# Reading the interface of a minibinder for UreE

The starting design is a 71-residue minibinder modelled against the urease accessory protein UreE from Bacillaceae, lying with two helices on the target's strands and neighbouring loops. All structures here are computed, and effects on binding are judged from those predictions, not measured.

Target: MIVEQIVTNIEKMGKEEIEKRHIEKVYLESTHLVKRIQRVTTDHGKEIGIRLKDPRDLVAGDVLHMDDKSLIIIDVLSDDLLVIQPRSLKEMGTIAHQLGNRHLPAQFEENDMLVQYDYLVEELLQGLQIPYKHEDRKVKQAFRHIGHSHE

Starting design: GGLTKDEIAFELADAIDENDDDFYRAFEDAFYDSDDAYEFLDALEDLVREFNYYDPRFYRDLRRFIREVRQ

Backbone model:
């Protein structure tokens, strides 16, 4: 099976449309979400060639295949994260500037900054006394390097 | 070999390190810009030559693969 385009995303589907179908999953590392050309295998052993015509990243919940009986969707494996919880705009600015200077990819939620775990980053956060958590979490989008992935 | 453009692309995608985003993007562009496997392989050789400065191990592995496919 070759997938040339993403059908939709599970978040855009109504609950009834999802529940009436059998779900097969392709589990991907978050770092593989940037690959438009890749071979993957579903949790039922079906091999799929992804070959996207449009230049876009894969996103968690993307539907690779949909028919009346089944869905094949992307489910992203957990990353080992530092969830940085700055208490002020100054703290957010300070840590974002320092990690940006190190070219570390980051994602942002409303008040939090997410980076992949690195013990040197953890030591930096401890030294700056900026609150954080170390936890496993599924991200929706790939981590992209600053300056390489802006386009 | 007698590999198609698609088969070549999937074999390389399995081997390409995702940490080299610039090469991976150039590889994808070479696939979509080429008309057949011969053009694709020629474009890949040019990319390896361009990127060899940044990753000499990648150049060696890719050149070996290209030779095997052309045989």
């Amino acid at each position: 099976m070759i997938v040339e385009q993403i059908v939709t995303n599970i978040e855009k589907m109504g609950k009834e449309e999802i529940e009436k179908r059998h779900i097969e999953k392709v589990y991907l590392e978050s770092t593989h979400l940037v690959k438009r050309i890749q071979r993957v295998t579903t949790d039922h052993g079906k091999e799929i060639g992804i070959r996207l015509k449009d230049p876009r990243d894969l996103v968690a919940g993307d539907v690779l295949h949909m028919d009346d009986k089944s869905l094949i969707i992307i489910d992203v494996l957990s990353d080992d994260l530092l969830v940085i919880q700055p208490r002020s705009l100054k703290e957010m600015g300070t840590i974002a500037h320092q990690l940006g200077n190190r070219h570390l990819p980051a994602q942002f939620e409303e008040n939090d900054m997410l980076v992949q775990y690195d013990y040197l980053v953890e030591e930096l956060l401890q030294g700056l006394q900026i609150p954080y958590k170390h936890e496993d979490r599924k991200v929706k989008q790939a981590f992209r390097h600053i300056g390489h992935s802006h386009e | 070999g007698g590999l198609t453009k698609d088969e070549i692309a999937f074999e390389l995608a399995d081997a390409i390190d995702e940490n080299d985003d610039d090469f991976y993007r150039a590889f994808e562009d070479a696939f979509y810009d080429s008309d057949d496997a011969y053009e694709f392989l020629d474009a890949l050789e040019d990319l390896v030559r361009e990127f060899n400065y940044y990753d000499p191990r990648f150049y060696r592995d890719l050149r070996r693969f290209i030779r095997e496919v052309r045989q």

On binder helix 1, Phe10 rests on target Ile2, Ile37, Gln38, Arg39, Gly49 and Ile50, while Asp6, Glu11 and Asp14 pair with target arginines. From helix 2, Tyr24, Glu28, Phe31 and Tyr32 reach the target's Lys35 to Ile37 and Arg51 to Lys53 stretches. Each mutant carries one substitution in the binder and is compared with the template, the best design so far.

## Helix 1 and the near end of helix 2

Q: What does D17F do on helix 1?

A: Predicted affinity rises. Asp17 has no stable contact, whereas Phe17 lies against target His32, Val34 and Lys35, probably burying previously unused surface. Binder Asp14 also gains a salt bridge to target Lys35. This mutant becomes the template.

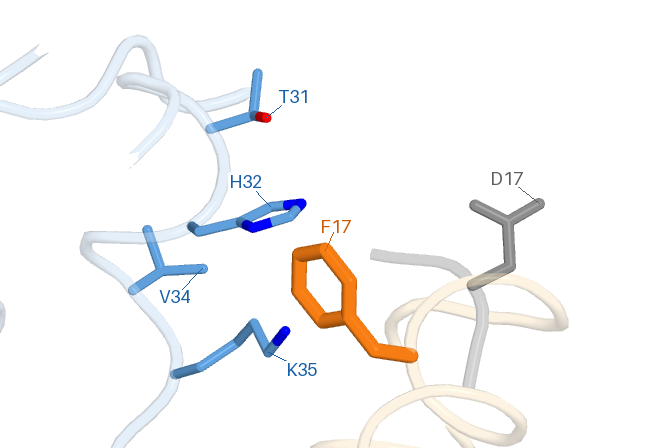
D17F beside target His32, Val34 and Lys35, with the old side chain gray, the new one orange and target residues blue. The close-ups each come from a single predicted structure, whose polar contacts are dashed; the description keeps to bonds found in a majority of the models.

Q: How does F10K, on the same helix, fare?

A: Predicted affinity falls sharply. Phe10 covers a largely nonpolar patch around target Ile2 and Ile37, and the lysine mutant yields no reliable pose. A positive charge here, close to target Arg39, is probably costly to bury.

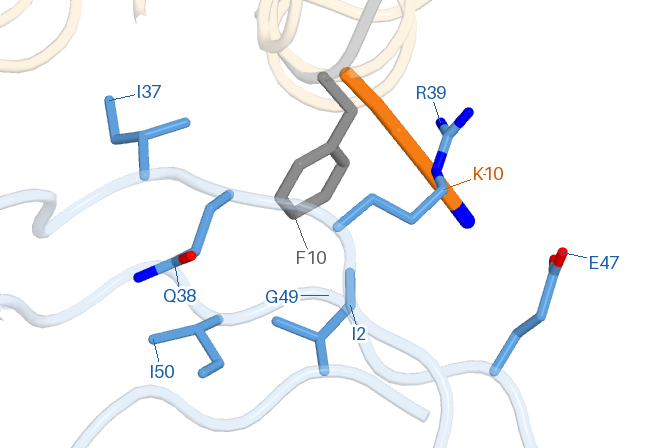
F10K laid onto the template's pose, near target Ile2, Ile37 and Arg39.

Q: What follows from Y24G on helix 2?

A: Predicted affinity decreases. Tyr24 leans on target Lys35 and hydrogen-bonds to the backbone of target Ile37, while glycine keeps no lasting contact. Binder Glu28 picks up a bond to that backbone, but this apparently cannot replace the ring. Glycine may also loosen the helix.

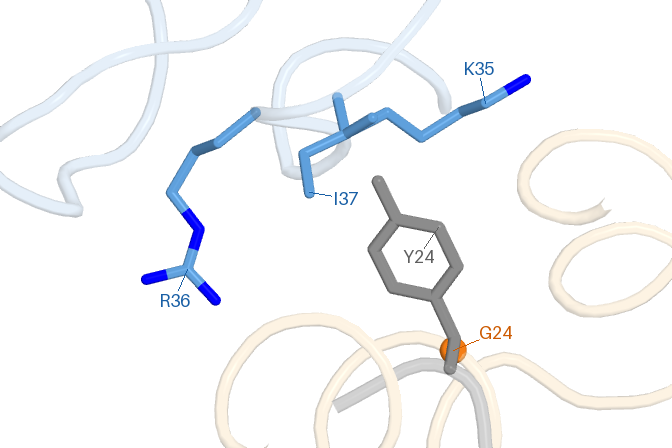
Y24G with target Lys35, Arg36 and Ile37.

Q: And D21R, a turn earlier?

A: Predicted affinity increases. Asp21 only grazes target His145, but the longer arginine settles against it, so extra reach is a plausible cause. The template now carries D17F/D21R.

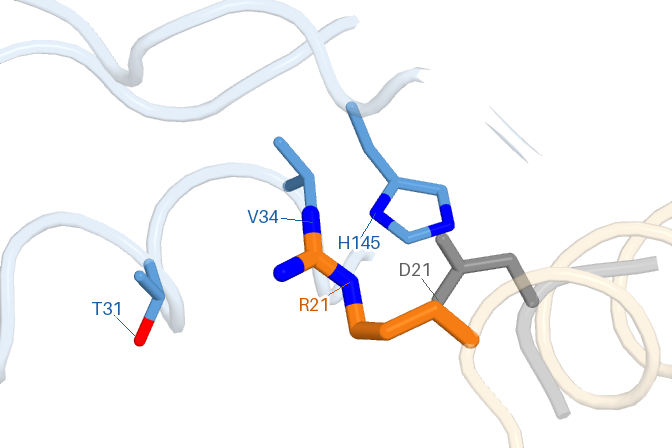
D21R with target Thr31, Val34 and His145.

## Facing the target's strands

Q: What is the effect of A9Y on helix 1?

A: Predicted affinity falls. Tyrosine makes fuller contact with target Ile37 than alanine does, but binder Phe10 loses target Ile2, Gly49 and Ile50. The added bulk seems to unseat its neighbour.

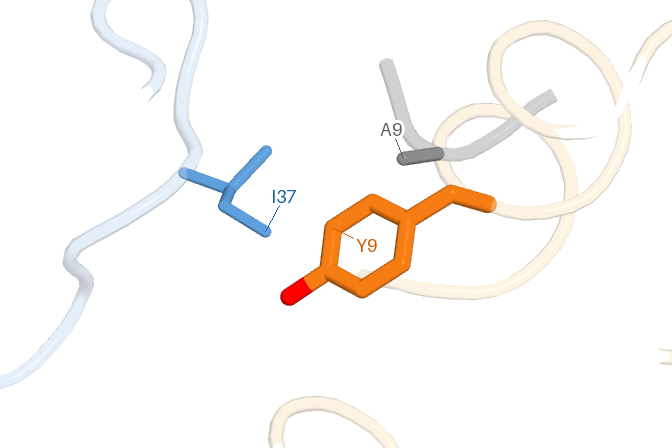
A9Y beside target Ile37.

Q: What happens with F31E on helix 2?

A: There is a large fall in predicted affinity. Like Phe31, the glutamate touches target Ile37 and Arg51, and it adds a salt bridge to that arginine. The ion pair probably cannot repay losing a ring and placing a charge against isoleucine.

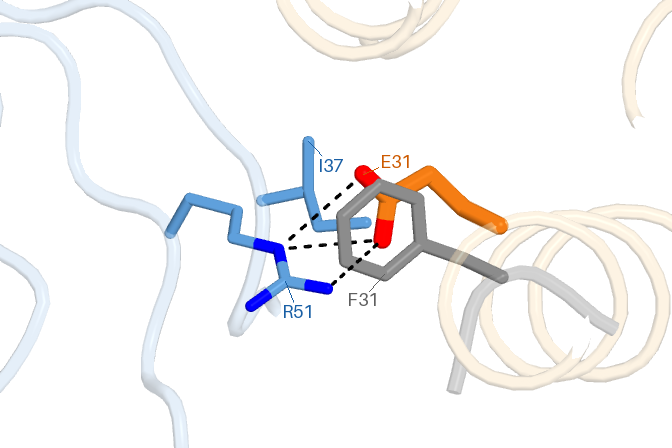
F31E with target Ile37 and Arg51.

## Along helix 1

Q: How does D14E compare with the template?

A: Predicted affinity holds steady. Asp14 forms a salt bridge with target Lys35, which Glu14 merely brushes, suggesting that this pair contributes little. The template is retained.

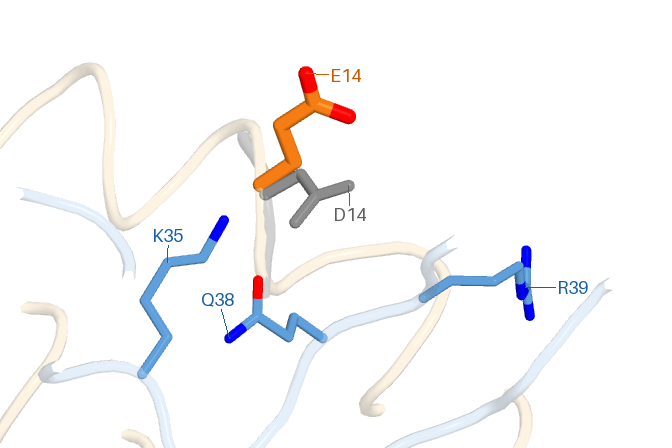
D14E with target Lys35, Gln38 and Arg39.

Q: What about the same substitution in D6E?

A: Predicted affinity decreases. Both acids pair with target Arg51, and glutamate also lies against it, while binder Phe10 loses its contact with that arginine. The longer chain may disturb the local fit, though the contacts do not settle the cause.

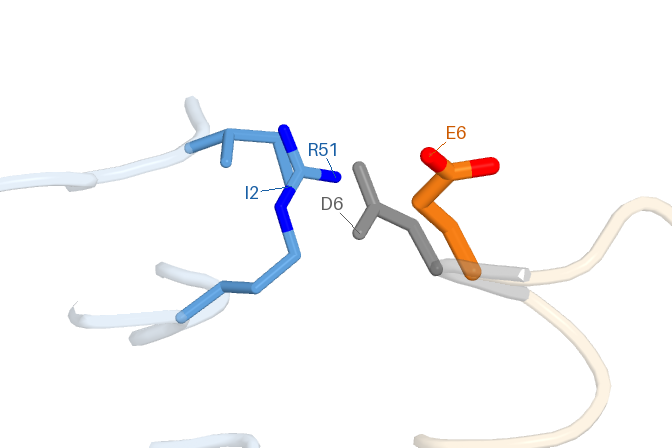
D6E with target Ile2 and Arg51.

Q: Where does F17E lead?

A: Predicted affinity falls steeply. The template's ring covers target His32, Val34 and Lys35, and with glutamate no dependable pose emerges. Despite the nearby lysine, this site appears to favor nonpolar surface over negative charge.

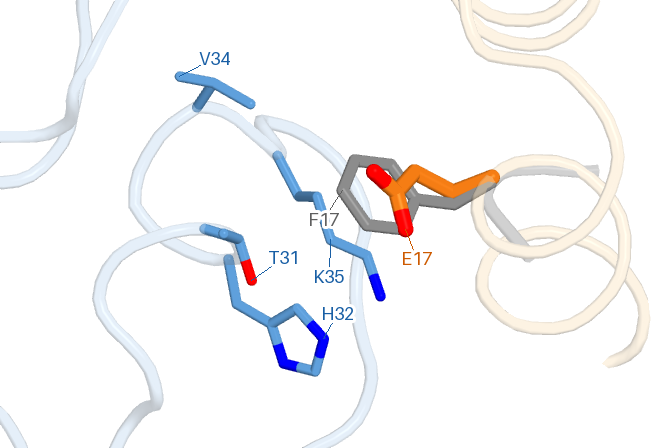
F17E with target His32, Val34 and Lys35.

Q: What comes of E11D?

A: Predicted affinity is essentially unchanged. Either acid makes the salt bridge to target Arg39, so chain length seems unimportant here. The template keeps Glu11.

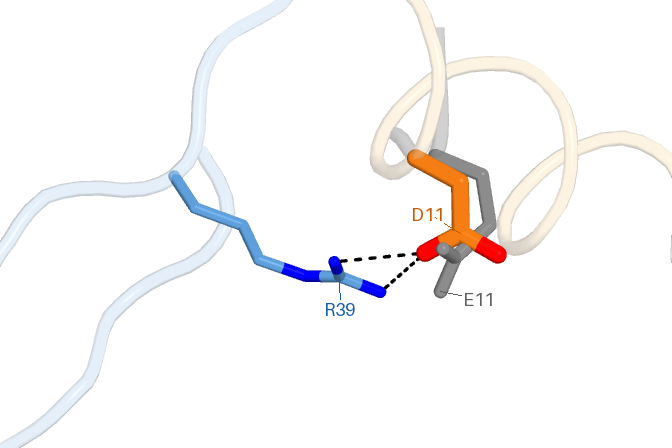
E11D beside target Arg39.

## Along helix 2

Q: How does Y24F turn out?

A: Predicted affinity stays level. Phenylalanine still rests on target Lys35 but lacks tyrosine's hydrogen bond to the target Ile37 backbone, which binder Glu28 now bonds to. The hydroxyl looks dispensable when the ring remains. Tyr24 stays in the template.

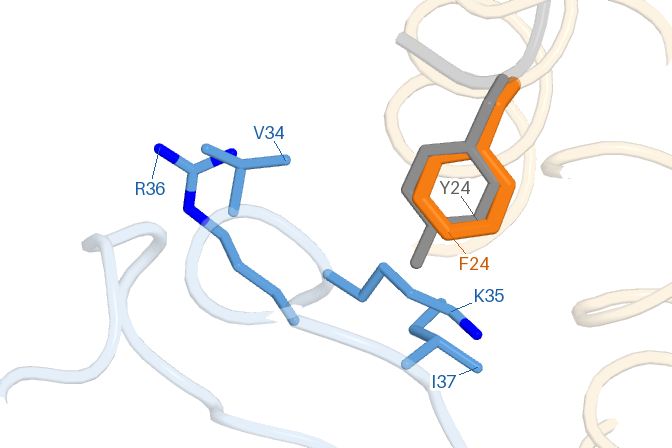
Y24F with target Val34, Lys35 and Ile37.

Q: What does R21S bring?

A: Predicted affinity falls. Arginine's contact with target His145 gives way to a glancing touch of serine on target His148. Since neutral serine and acidic aspartate both trail arginine, simply removing a negative charge seems not to be enough.

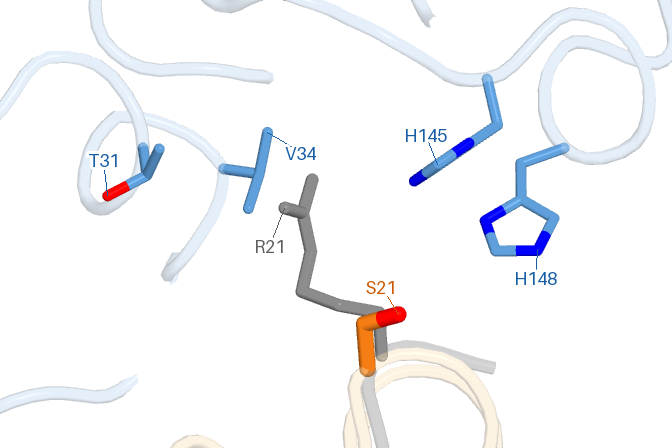
R21S with target His145 and His148.

Q: What is the result of Y24Q?

A: A decrease in predicted affinity. Glutamine only skims target Val34 and Lys35, losing both tyrosine's packing and its backbone hydrogen bond. Together with the glycine and phenylalanine mutants, this points to the aromatic ring as the useful feature.

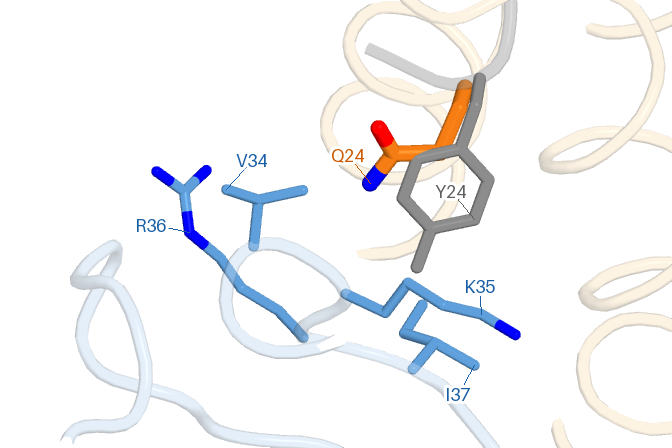
Y24Q with target Val34, Lys35 and Ile37.

Q: How does F31M perform?

A: Predicted affinity decreases. Methionine touches the same target residues, Ile37 and Arg51, so the contacts alone do not explain the loss. A flat, rigid ring may fit better than a flexible chain, and the milder penalty than with glutamate suggests that nonpolar character also counts.

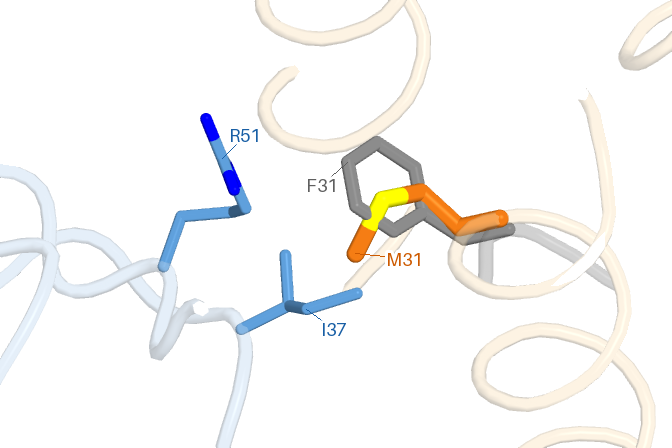
F31M with target Ile37 and Arg51.

Q: What does F27D do?

A: Predicted affinity falls heavily. Phe27 hardly reaches target Ile37, yet the aspartate mutant has no trustworthy pose. So little contact cannot explain this; the ring may instead support the binder's own core, where a charge would be disruptive.

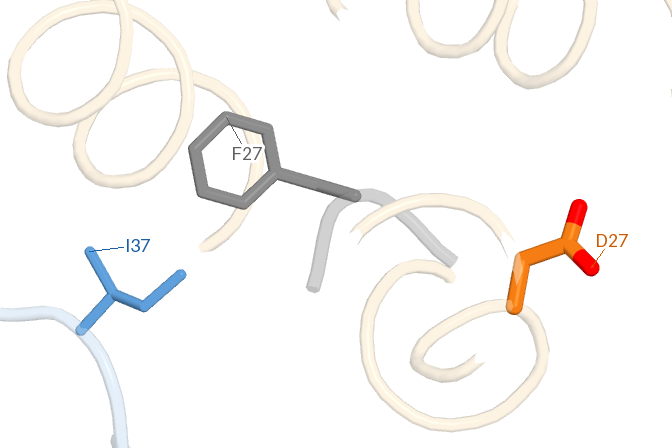
F27D laid onto the template's pose, near target Ile37.

Q: And its neighbour, with E28D?

A: Predicted affinity goes down. Glu28 lies along target Arg36, bonds to its backbone and forms a salt bridge with it. The shorter aspartate keeps only the salt bridge, implying that charge alone is insufficient.

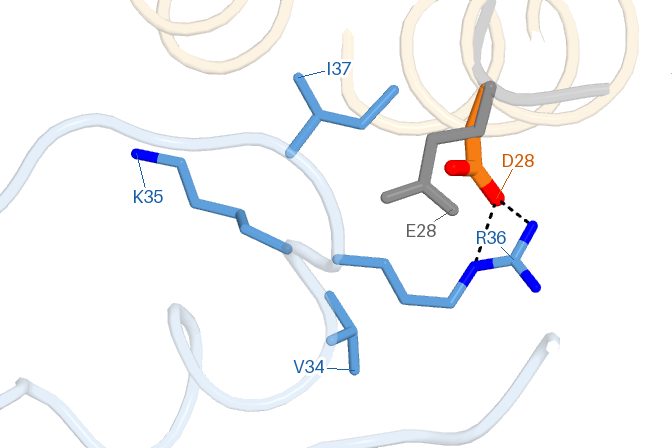
E28D with target Lys35, Arg36 and Ile37.

## Around target Ile37 and the preceding loop

Q: What happens with F17Q on helix 1?

A: Predicted affinity decreases sharply. Glutamine makes no persistent contact where the ring met target His32, Val34 and Lys35, and binder Asp14 loses its salt bridge to that lysine. Neutral glutamine trails phenylalanine just as both acids do, so the ring's packing is probably what matters.

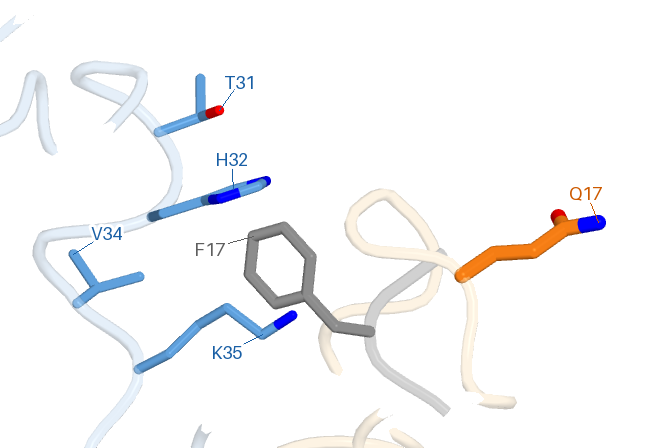
F17Q with target His32, Val34 and Lys35.

Q: How does E28I on helix 2 compare?

A: Predicted affinity is about the same. Isoleucine gives up glutamate's salt bridge and hydrogen bond but nestles against target Arg36 and Ile37, while binder Tyr24 and Tyr32 gain bonds to the target backbone. Packing, which aspartate lacks, seems able to stand in for the polar contacts. The template keeps Glu28.

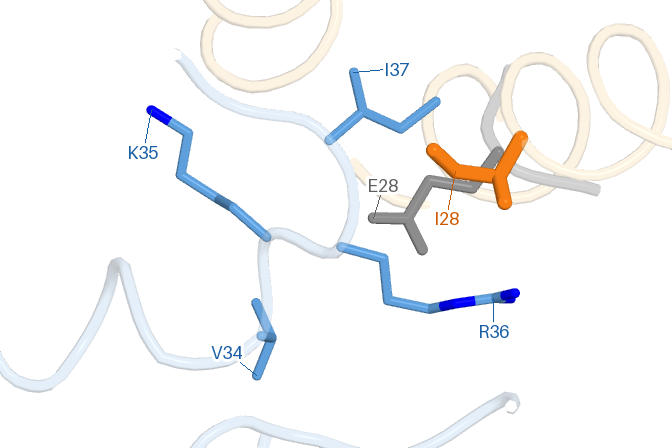
E28I with target Lys35, Arg36 and Ile37.

Q: What follows from F10L on helix 1?

A: Predicted affinity rises. Leucine keeps phenylalanine's contacts with target Ile2, Ile37, Gln38, Arg39 and Gly49, but not with Ile50 or Arg51. Binder Tyr24 gains a hydrogen bond to the target Arg36 backbone, although binder Asp6 now sits near the like-charged target Glu4. A smaller side chain that, unlike lysine, stays nonpolar may let the helices seat better. The substitution is kept.

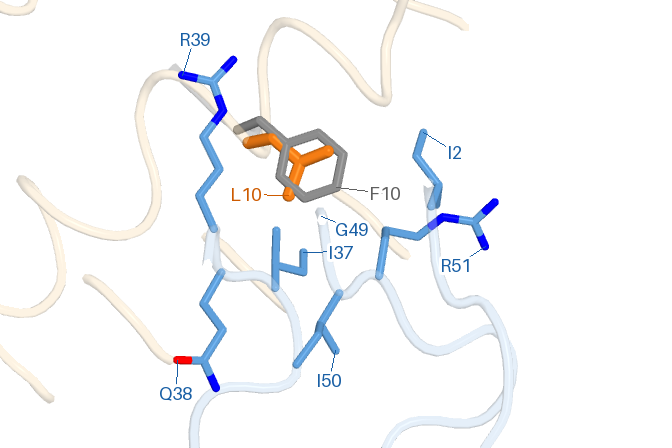
F10L with target Ile2, Ile37, Arg39, Ile50 and Arg51.

## The whole interface

The best design is F10L/D17F/D21R. Its modelled interface is confident, and its predicted affinity is far above that of the starting design.

Final design: GGLTKDEIALELADAIFENDRDFYRAFEDAFYDSDDAYEFLDALEDLVREFNYYDPRFYRDLRRFIREVRQ

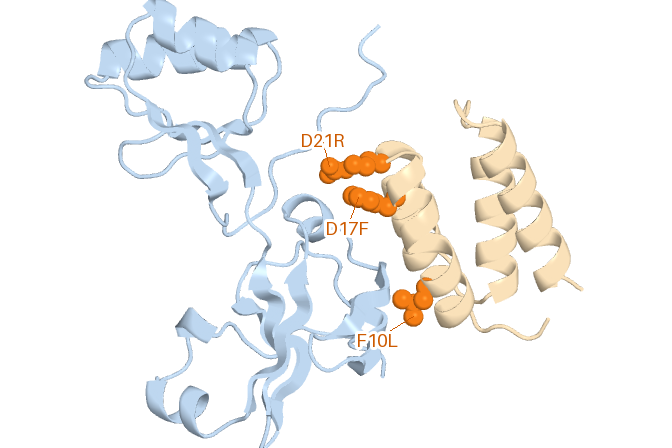
The final complex, with the target pale blue, the binder pale orange and the side chains that differ from the start as orange spheres.

The predictions favor nonpolar cover around target Ile37 and the neighbouring loop. Binder position 10 needs a hydrophobic side chain, with leucine ahead of phenylalanine. Aromatic rings do best at 17, against target His32 and Lys35; at 24, against target Lys35; and at 31, against target Ile37 and Arg51. Phe27 is worth keeping, perhaps for the fold.

Around these, the models prefer arginine at binder position 21 to reach target His145, aspartate at 6 facing target Arg51, and either glutamate or isoleucine at 28 to lie along target Arg36. Either acid serves at 11 and 14.

The predictions argue against tyrosine's bulk at binder position 9, short side chains at 21, 24 and 28, and glutamine at 17 or 24. Above all, they disfavor swapping the hydrophobic residues at 10, 17, 27 or 31 for charged ones, even where a new salt bridge can form.